Editing a nanobody against replication factor A protein 3

The target is replication factor A protein 3 from Bdelloidea, possibly a single domain of it: MTHHYRINGSMIQQFSGKPVSIIGTVSKVHPSGNVLDLETSDQQHIVVRSSDHIVDVSPGNIIEVLGEVDNRNQIACDTIVTFESEQTANFDMDMYNQAVMLFQHYPQDYLVNL

The starting nanobody, numbered sequentially along its chain: QVQLQESGGGLVQAGGSLRLSCTVSGRNFLFLPMGWFRQAAGKGREFVAAMMPLFNLSYHTDSVKGRFTISKDSAKNTMYLQMNSLKPEDTAVYYCAHGNPLSAYLSEEEAENWGQGTQVTVSS

Predicted structure:
């Protein structure tokens, strides 16, 4: 499957072992350089781990993390998207969270057809 | 079905500017990640820039950062690529594409639909 499930922090346990996409705010980059703490769209706190050194990410950045939920409810990260900082000043995380929750309750084509 | 139509390509001198347009039909594009790829002659198709229109989040490949700007006009269901300070190495067929809802990540593998392409040629 090339598609990642769009989730928030509250959904992480139900997606154990599955490919997921999550948008959040970086709260900490750990000194090892391969782990970060992310505040999710529903204000949960999660750990993201990478096999590679994470570069060009700082606390306060809004990022998208694509990876797999592991057996500790952390994300084993494959890809990080870092957005242009001037655009993130107006990003509505609460609206994004509502869209994620709505997406889980309705068929995918309903959201894109509206 | 989503259909994508690019326009705005052409011949321009190095240092010049062009604005490409991608008009989306068949669907409201607001929830779809939208982006631009390009393919130079004899090369693979490479990522240029993408955005999530509803949330105004965007990102660019390093080689165009600061020179290219992706934007939208929601009333026209249209995405734009403003290309400034053009270089001969920007010469390519430019394609617009869309990906899966609620993710900003757009790769050639993730793209679901493509436009037909518009040629941009930058002369030295």
């Amino acid at each position: 499957m090339t598609h990642h499930y769009r989730i928030n922090g509250s959904m992480i346990q139900q997606f154990s072992g599955k490919p997921v996409s999550i948008i959040g705010t970086v709260s900490k980059v750990h000194p090892s350089g391969n782990v970060l703490d992310l505040e999710t769209s529903d204000q949960q706190h999660i750990v993201v781990r990478s096999s590679d050194h994470i570069v060009d990410v700082s606390p306060g950045n809004i990022i998208e993390v694509l990876g797999e939920v592991d057996n500790r409810n952390q994300i084993a990260c494959d890809t990080i998207v870092t957005f242009e900082s001037e655009q993130t000043a107006n990003f509505d995380m609460d609206m994004y969270n509502q869209a994620v929750m709505l997406f889980q309750h309705y068929p995918q084509d309903y959201l894109v057809n509206l | 079905q989503v259909q994508l139509q690019e326009s705005g390509g052409g011949l321009v001198q190095a240092g010049g500017s062009l604005r490409l347009s991608c008009t989306v039909s068949g669907r409201n594009f607001l929830f779809l990640p939208m982006g631009w790829f390009r393919q130079a002659a004899g090369k693979g198709r490479e990522f240029v820039a993408a955005m999530m229109p509803l949330f105004n989040l965007s990102y660019h490949t390093d080689s165009v950062k600061g020179r290219f700007t992706i934007s939208k006009d929601s009333a026209k269901n249209t995405m734009y690529l403003q290309m400034n300070s053009l270089k001969p190495e920007d010469t390519a067929v430019y394609y617009c594409a869309h990906g899966n809802p609620l993710s900003a990540y757009l790769s050639e593998e993730e793209a679901e639909n493509w436009g037909q392409g518009t040629q941009v040629t930058v002369s030295s």

All structures and binding changes here are predicted by a computational model, not measured.

The first design is Y105G. In CDR3, the binder's Y105 rests against target L66, T79 and V81, and its backbone hydrogen-bonds to E64. Predicted affinity comes out far behind the parent sequence, and the model cannot place the variant reliably. Glycine removes the ring and loosens the backbone, probably costing the loop an anchor.

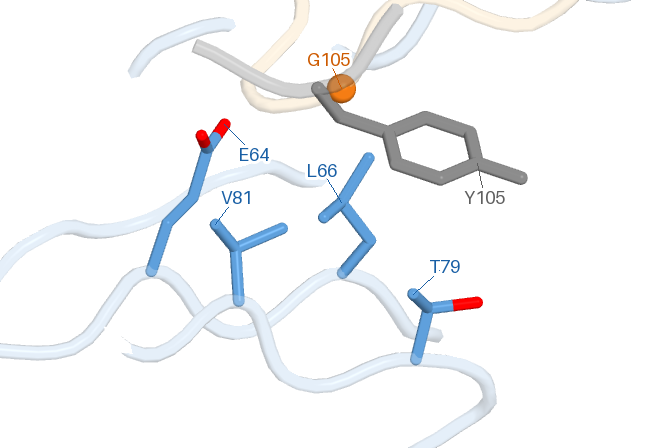
Y105G laid onto the earlier pose beside target E64, L66, T79 and V81, with the old side chain gray, the new one orange and the target blue. Only one of the repeated predictions is pictured each time, with dashes for its possible hydrogen bonds; the text follows the consensus of the predictions, so the two can differ.

Next is N28T+N56D+L57Y. The binder's N28, in CDR1, has no lasting contact, while in CDR2, N56 grazes target Q87 and L57 sits against F83, T88 and F91. The modelled interface binds much worse, with no dependable pose. Tyrosine may crowd leucine's hydrophobic site, but the edits cannot be separated.

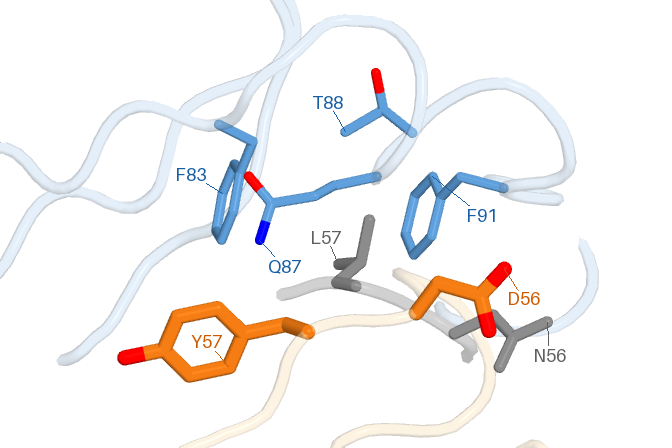
L57Y and N56D with target F83, Q87, T88 and F91.

N28P changes that free CDR1 asparagine alone. Predicted binding comes out weaker than for the parent sequence. Proline makes no lasting contact either, yet the binder shifts, gaining hydrogen bonds from its Y59 to target R6 and E64 while its P101 and L102 lose R6. Proline may reshape the loop, though no direct contact explains the result.

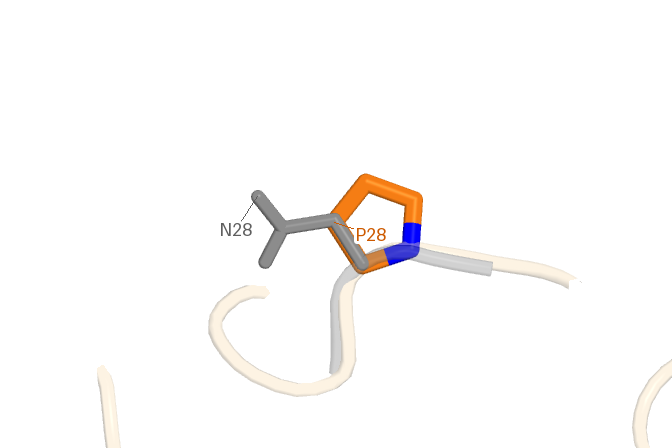
N28P, with the old binder laid onto the new pose and no target residue close enough to draw.

Y105K returns to the binder tyrosine lying on target L66, T79 and V81. In terms of predicted binding, it is a step backward. Lysine keeps only L66, the backbone bond to E64 disappears, and the pose moves. Together with the glycine result, this suggests that the starting pose relies on a broad ring covering this mostly hydrophobic patch.

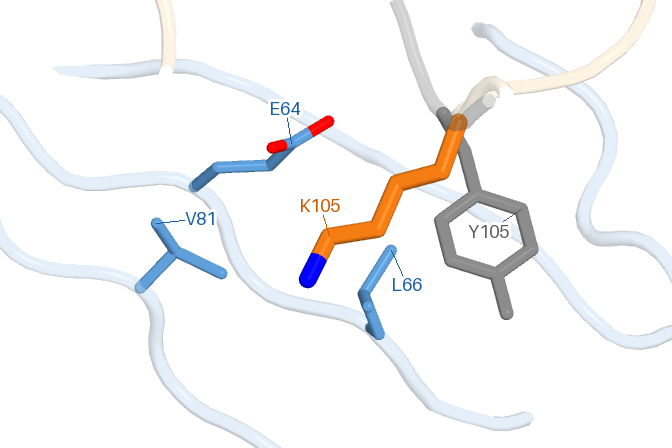
Y105K with target E64, L66 and V81, the old binder laid onto the new pose.

In S58T+A104L+E109S, the binder's S58 starts out hydrogen-bonded to target E84 and Q87. Its A104 touches target F83 and bonds through its backbone to E64, and its E109 has no regular partner. The predicted effect is strongly unfavorable. Threonine holds only Q87, leucine meets R6, I23 and E64, and the shifted binder's L102 loses target Y96. Leucine may be too bulky for this pose, though it is not tested alone.

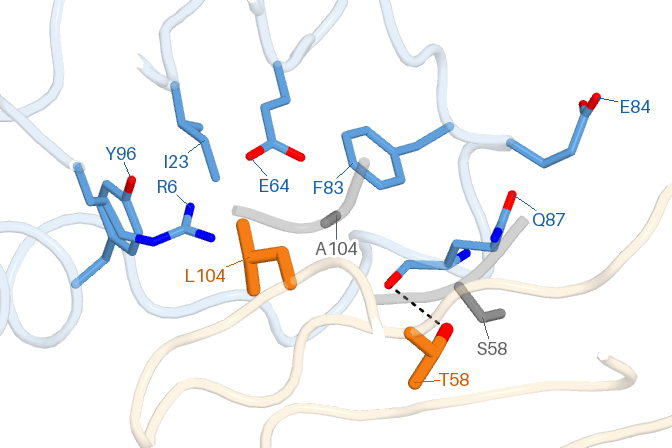
A104L and S58T with target R6, I23, E64, F83, E84, Q87 and Y96.

L57Y+S58G+Y59F rewrites a CDR2 stretch that runs along target V81, F83, E84, Q87, T88 and F91. Binding drops sharply, per the model, which finds no convincing placement. L57Y has now appeared twice with this result, but added flexibility from glycine or the missing tyrosine hydroxyl could also contribute.

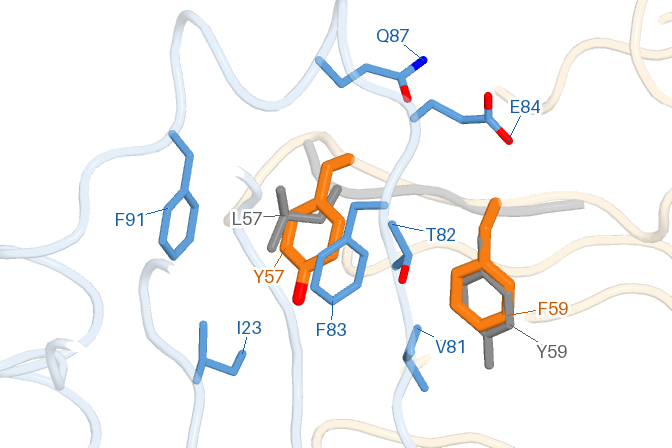
L57Y and Y59F laid onto the earlier pose, with target I23, V81, T82, F83, E84, Q87 and F91.

F31W enlarges a CDR1 ring that makes no consistent contact with the target. Its predicted affinity comes out ahead of the parent sequence. Tryptophan reaches A99 on a target helix, probably burying nonpolar surface that phenylalanine could not. F31W joins the parent sequence.

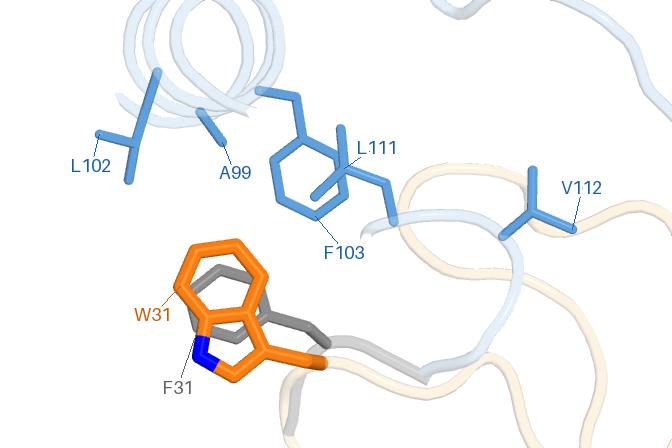
F31W with target A99, L102, F103, L111 and V112.

A104Q replaces the small CDR3 residue that touches target F83 and bonds to E64. The interface is predicted to bind much worse. Glutamine contacts target R6 instead, and the binder moves, breaking the backbone pairing of its S58 with target E84. This pose seems to have little room for a longer side chain here.

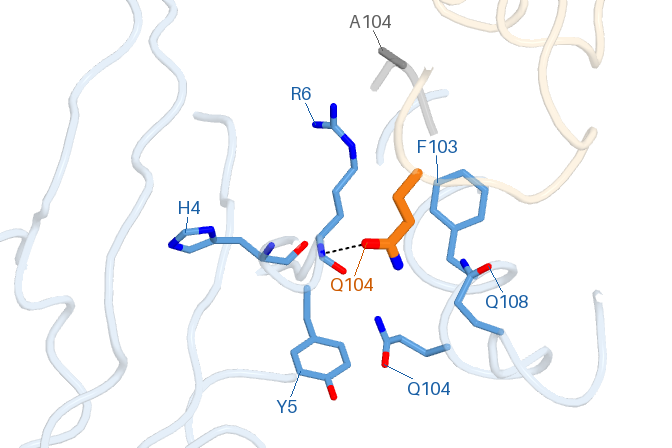
A104Q with target H4, Y5, R6, F103, Q104 and Q108, the old binder laid onto the new pose.

F55V+S58R+S103Y touches both CDR2 and CDR3. The binder's F55 lies on target F91, M95 and Y96, its S58 bonds to E84 and Q87, and its S103 contacts R6 and bonds to E64. With these edits, computed binding comes out stronger than for the parent sequence.

The binder settles into a new pose. Valine keeps phenylalanine's hydrophobic partners and adds a backbone bond to target D92, while arginine pairs its backbone with Q87. Tyrosine lies along target H3, H4 and Y5, its backbone bonding to R6, and the binder's Y59 gains a bond to E64. Backbone pairing and coverage of the target's N-terminal segment plausibly help, though no single edit can take the credit. All three carry forward.

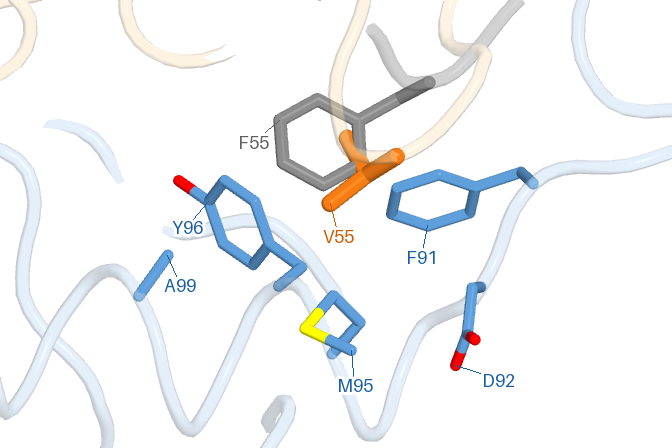
F55V with target F91, D92, M95, Y96 and A99.

In R27S+P101V+L106F, the binder's R27 leans on target L111 and bonds to its backbone, P101 touches F103 and L111, and L106 touches L66. For predicted binding, this is a large step backward. Serine and valine both lose target L111, although phenylalanine adds E64. Losing that grip, along with proline's rigidity, may outweigh the new contact.

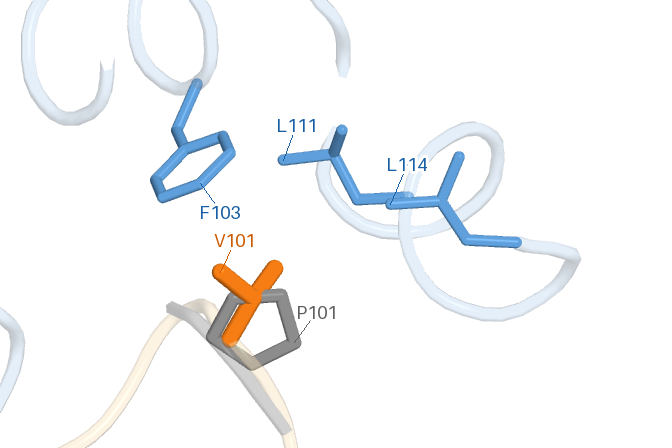
P101V with target F103, L111 and L114.

W31R+R58I+N100Y starts from the binder's W31 against target F103, Y110 and L114, R58 paired with Q87, and N100 just brushing L111. The model finds the change highly unfavorable. Isoleucine preserves the Q87 contacts and tyrosine settles on L111, but arginine at 31 keeps only Y110. Putting a charge on a hydrophobic patch is a likely, though unisolated, cause.

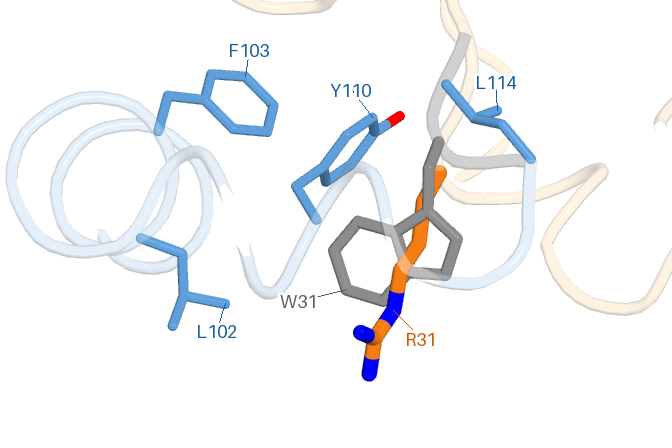
W31R with target L102, F103, Y110 and L114.

R58N+Y59H+P101F alters the binder arginine paired with target Q87, the tyrosine that bonds to R6 and E64 over V81 and F83, and the proline against F103 and L111. Modelled binding falls steeply. Phenylalanine gains an extensive site, including target Y96, A99 and V100, but asparagine and histidine lose their predecessors' hydrogen bonds, and the binder's W31 leaves Y110 and L114. The added packing apparently cannot make up for these losses.

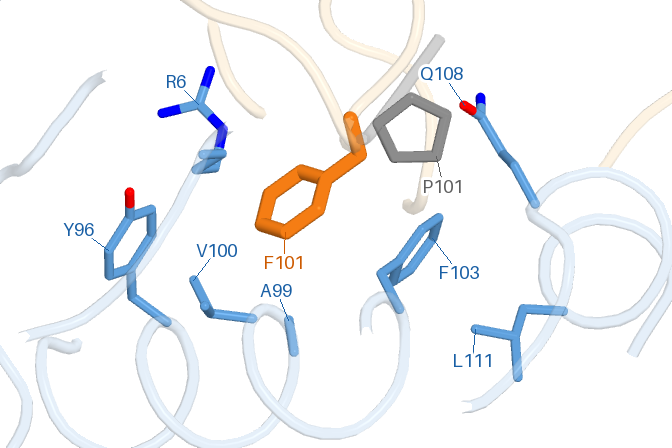
P101F with target R6, Y96, A99, V100, F103, Q108 and L111.

In M52L+A104Q+S107R, the binder's M52 touches target R6 and Y96, A104 pairs its backbone with H4, and S107 has no stable partner. Predicted affinity comes out ahead of the parent sequence. Leucine keeps Y96, arginine bonds to the backbone of target T2, and glutamine retains H4 while reaching R6, S21, E64 and L66. A104Q fared badly before, so the new pose probably makes room for it, though its share of the gain is unknown. All three edits are kept.

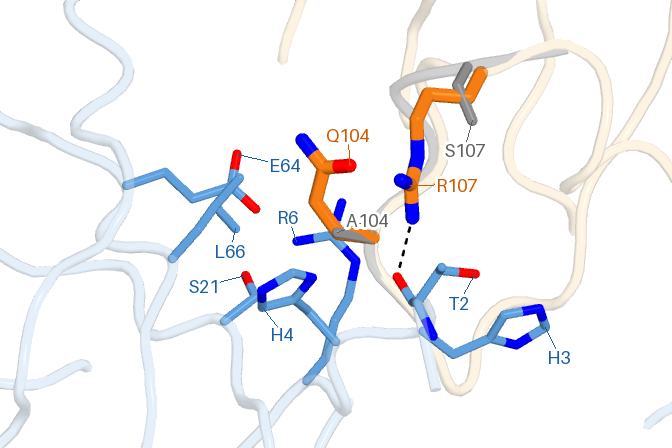
A104Q and S107R with target T2, H3, H4, R6, S21, E64 and L66.

R27T+L57R+Y59F changes a binder arginine skimming target L111, N113 and L114, the leucine on F83 and F91, and the tyrosine bonded to R6 and E64. The interface is computed to bind far worse, and its pose becomes uncertain. Arginine brings charge to an aromatic patch and phenylalanine lacks the hydroxyl, so either could be responsible.

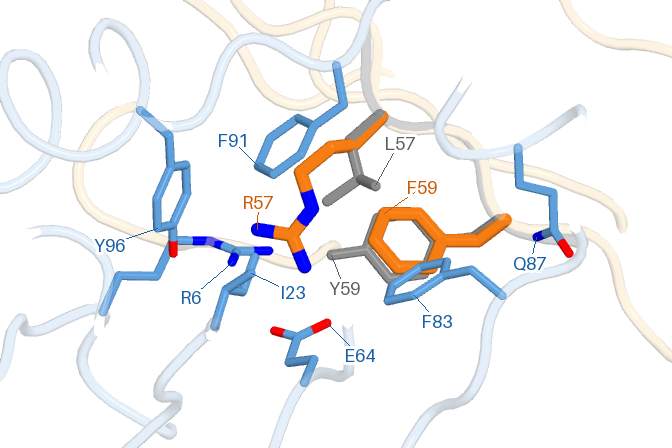
Y59F and L57R laid onto the earlier pose, with target R6, I23, E64, F83, Q87, F91 and Y96.

In N56I+R58L+Y103Q, the binder's N56 touches target N90, R58 bonds to E86 and Q87, and Y103 covers H3, H4 and Y5. Predicted binding comes out far weaker than for the parent sequence, without a trustworthy pose. Losing the ring along the target's N-terminus is one plausible reason, and losing polar side chains in CDR2 is another.

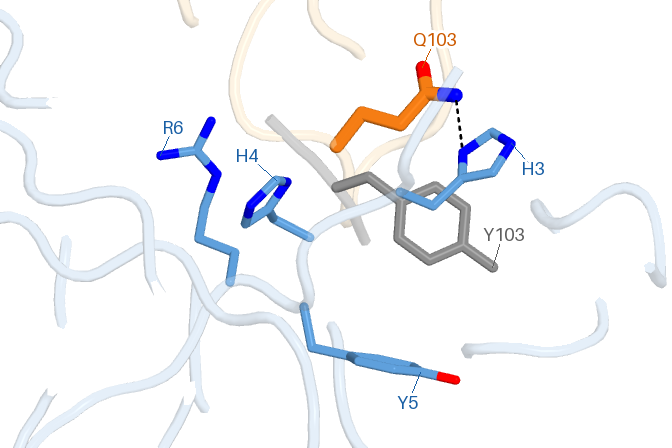
Y103Q with target H3, H4, Y5 and R6.

W31L+N56D+Q104A edits the binder's W31, now on target L102, F103 and L114, its N56 on N90, and its Q104, which pairs with H4 and reaches R6, S21, E64 and L66. In predicted binding, it is neither a gain nor a loss. Leucine keeps target F103 and L114, aspartate keeps N90, and alanine keeps just the backbone bond to H4. Unless the effects cancel, glutamine's extra contacts add little. The parent sequence stays.

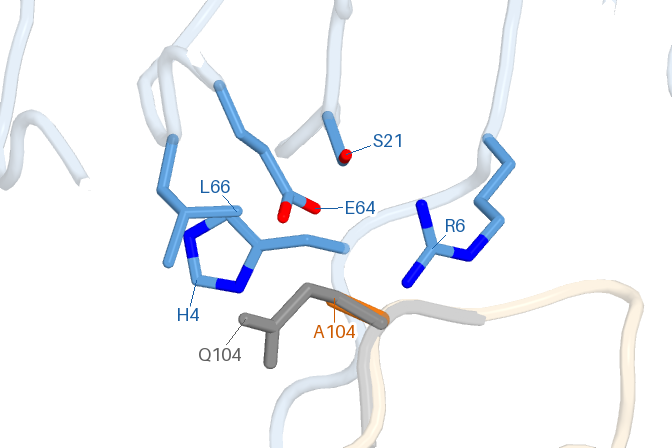
Q104A with target H4, R6, S21, E64 and L66.

The best design is F31W+M52L+F55V+S58R+S103Y+A104Q+S107R, predicted to bind far better than the start and modelled with a confident interface: QVQLQESGGGLVQAGGSLRLSCTVSGRNFLWLPMGWFRQAAGKGREFVAAMLPLVNLRYHTDSVKGRFTISKDSAKNTMYLQMNSLKPEDTAVYYCAHGNPLYQYLREEEAENWGQGTQVTVSS

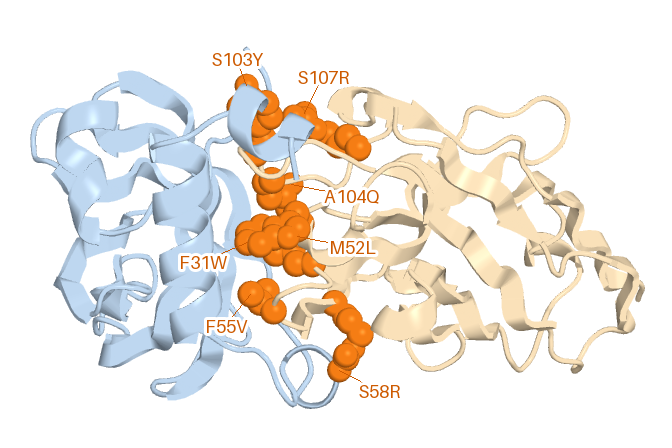
The final complex, with the target pale blue, the binder pale orange and the side chains that differ from the start as orange spheres.

The predictions favor hydrophobic side chains over the target's nonpolar patches. That means tryptophan, or perhaps leucine, at binder position 31 against target F103 and L114, valine at 55 against F91, M95 and Y96, and leucine at 57 against F83 and F91. Binder P101 and L102 add further cover on target F103.

Around these patches, they favor backbone pairing, from binder 55 to target D92, 58 to Q87, 102 to R6 and 104 to H4. Binder Y59 suits a site that offers both ring packing and hydrogen bonds to R6 and E64, while Y103 covers the target's N-terminal segment and R107 reaches T2. Positions 56 and 104 appear more forgiving in the final pose.

The predictions disfavor charge at binder 31 or 57 and replacement of L57, R58, Y59, P101 or Y103, though all of that evidence comes from combined edits. In the starting pose, they also disfavor proline at 28, losing the ring at 105 and enlarging 104. That last preference appears to fade once the binder shifts, so each side chain is best judged in the pose it will occupy.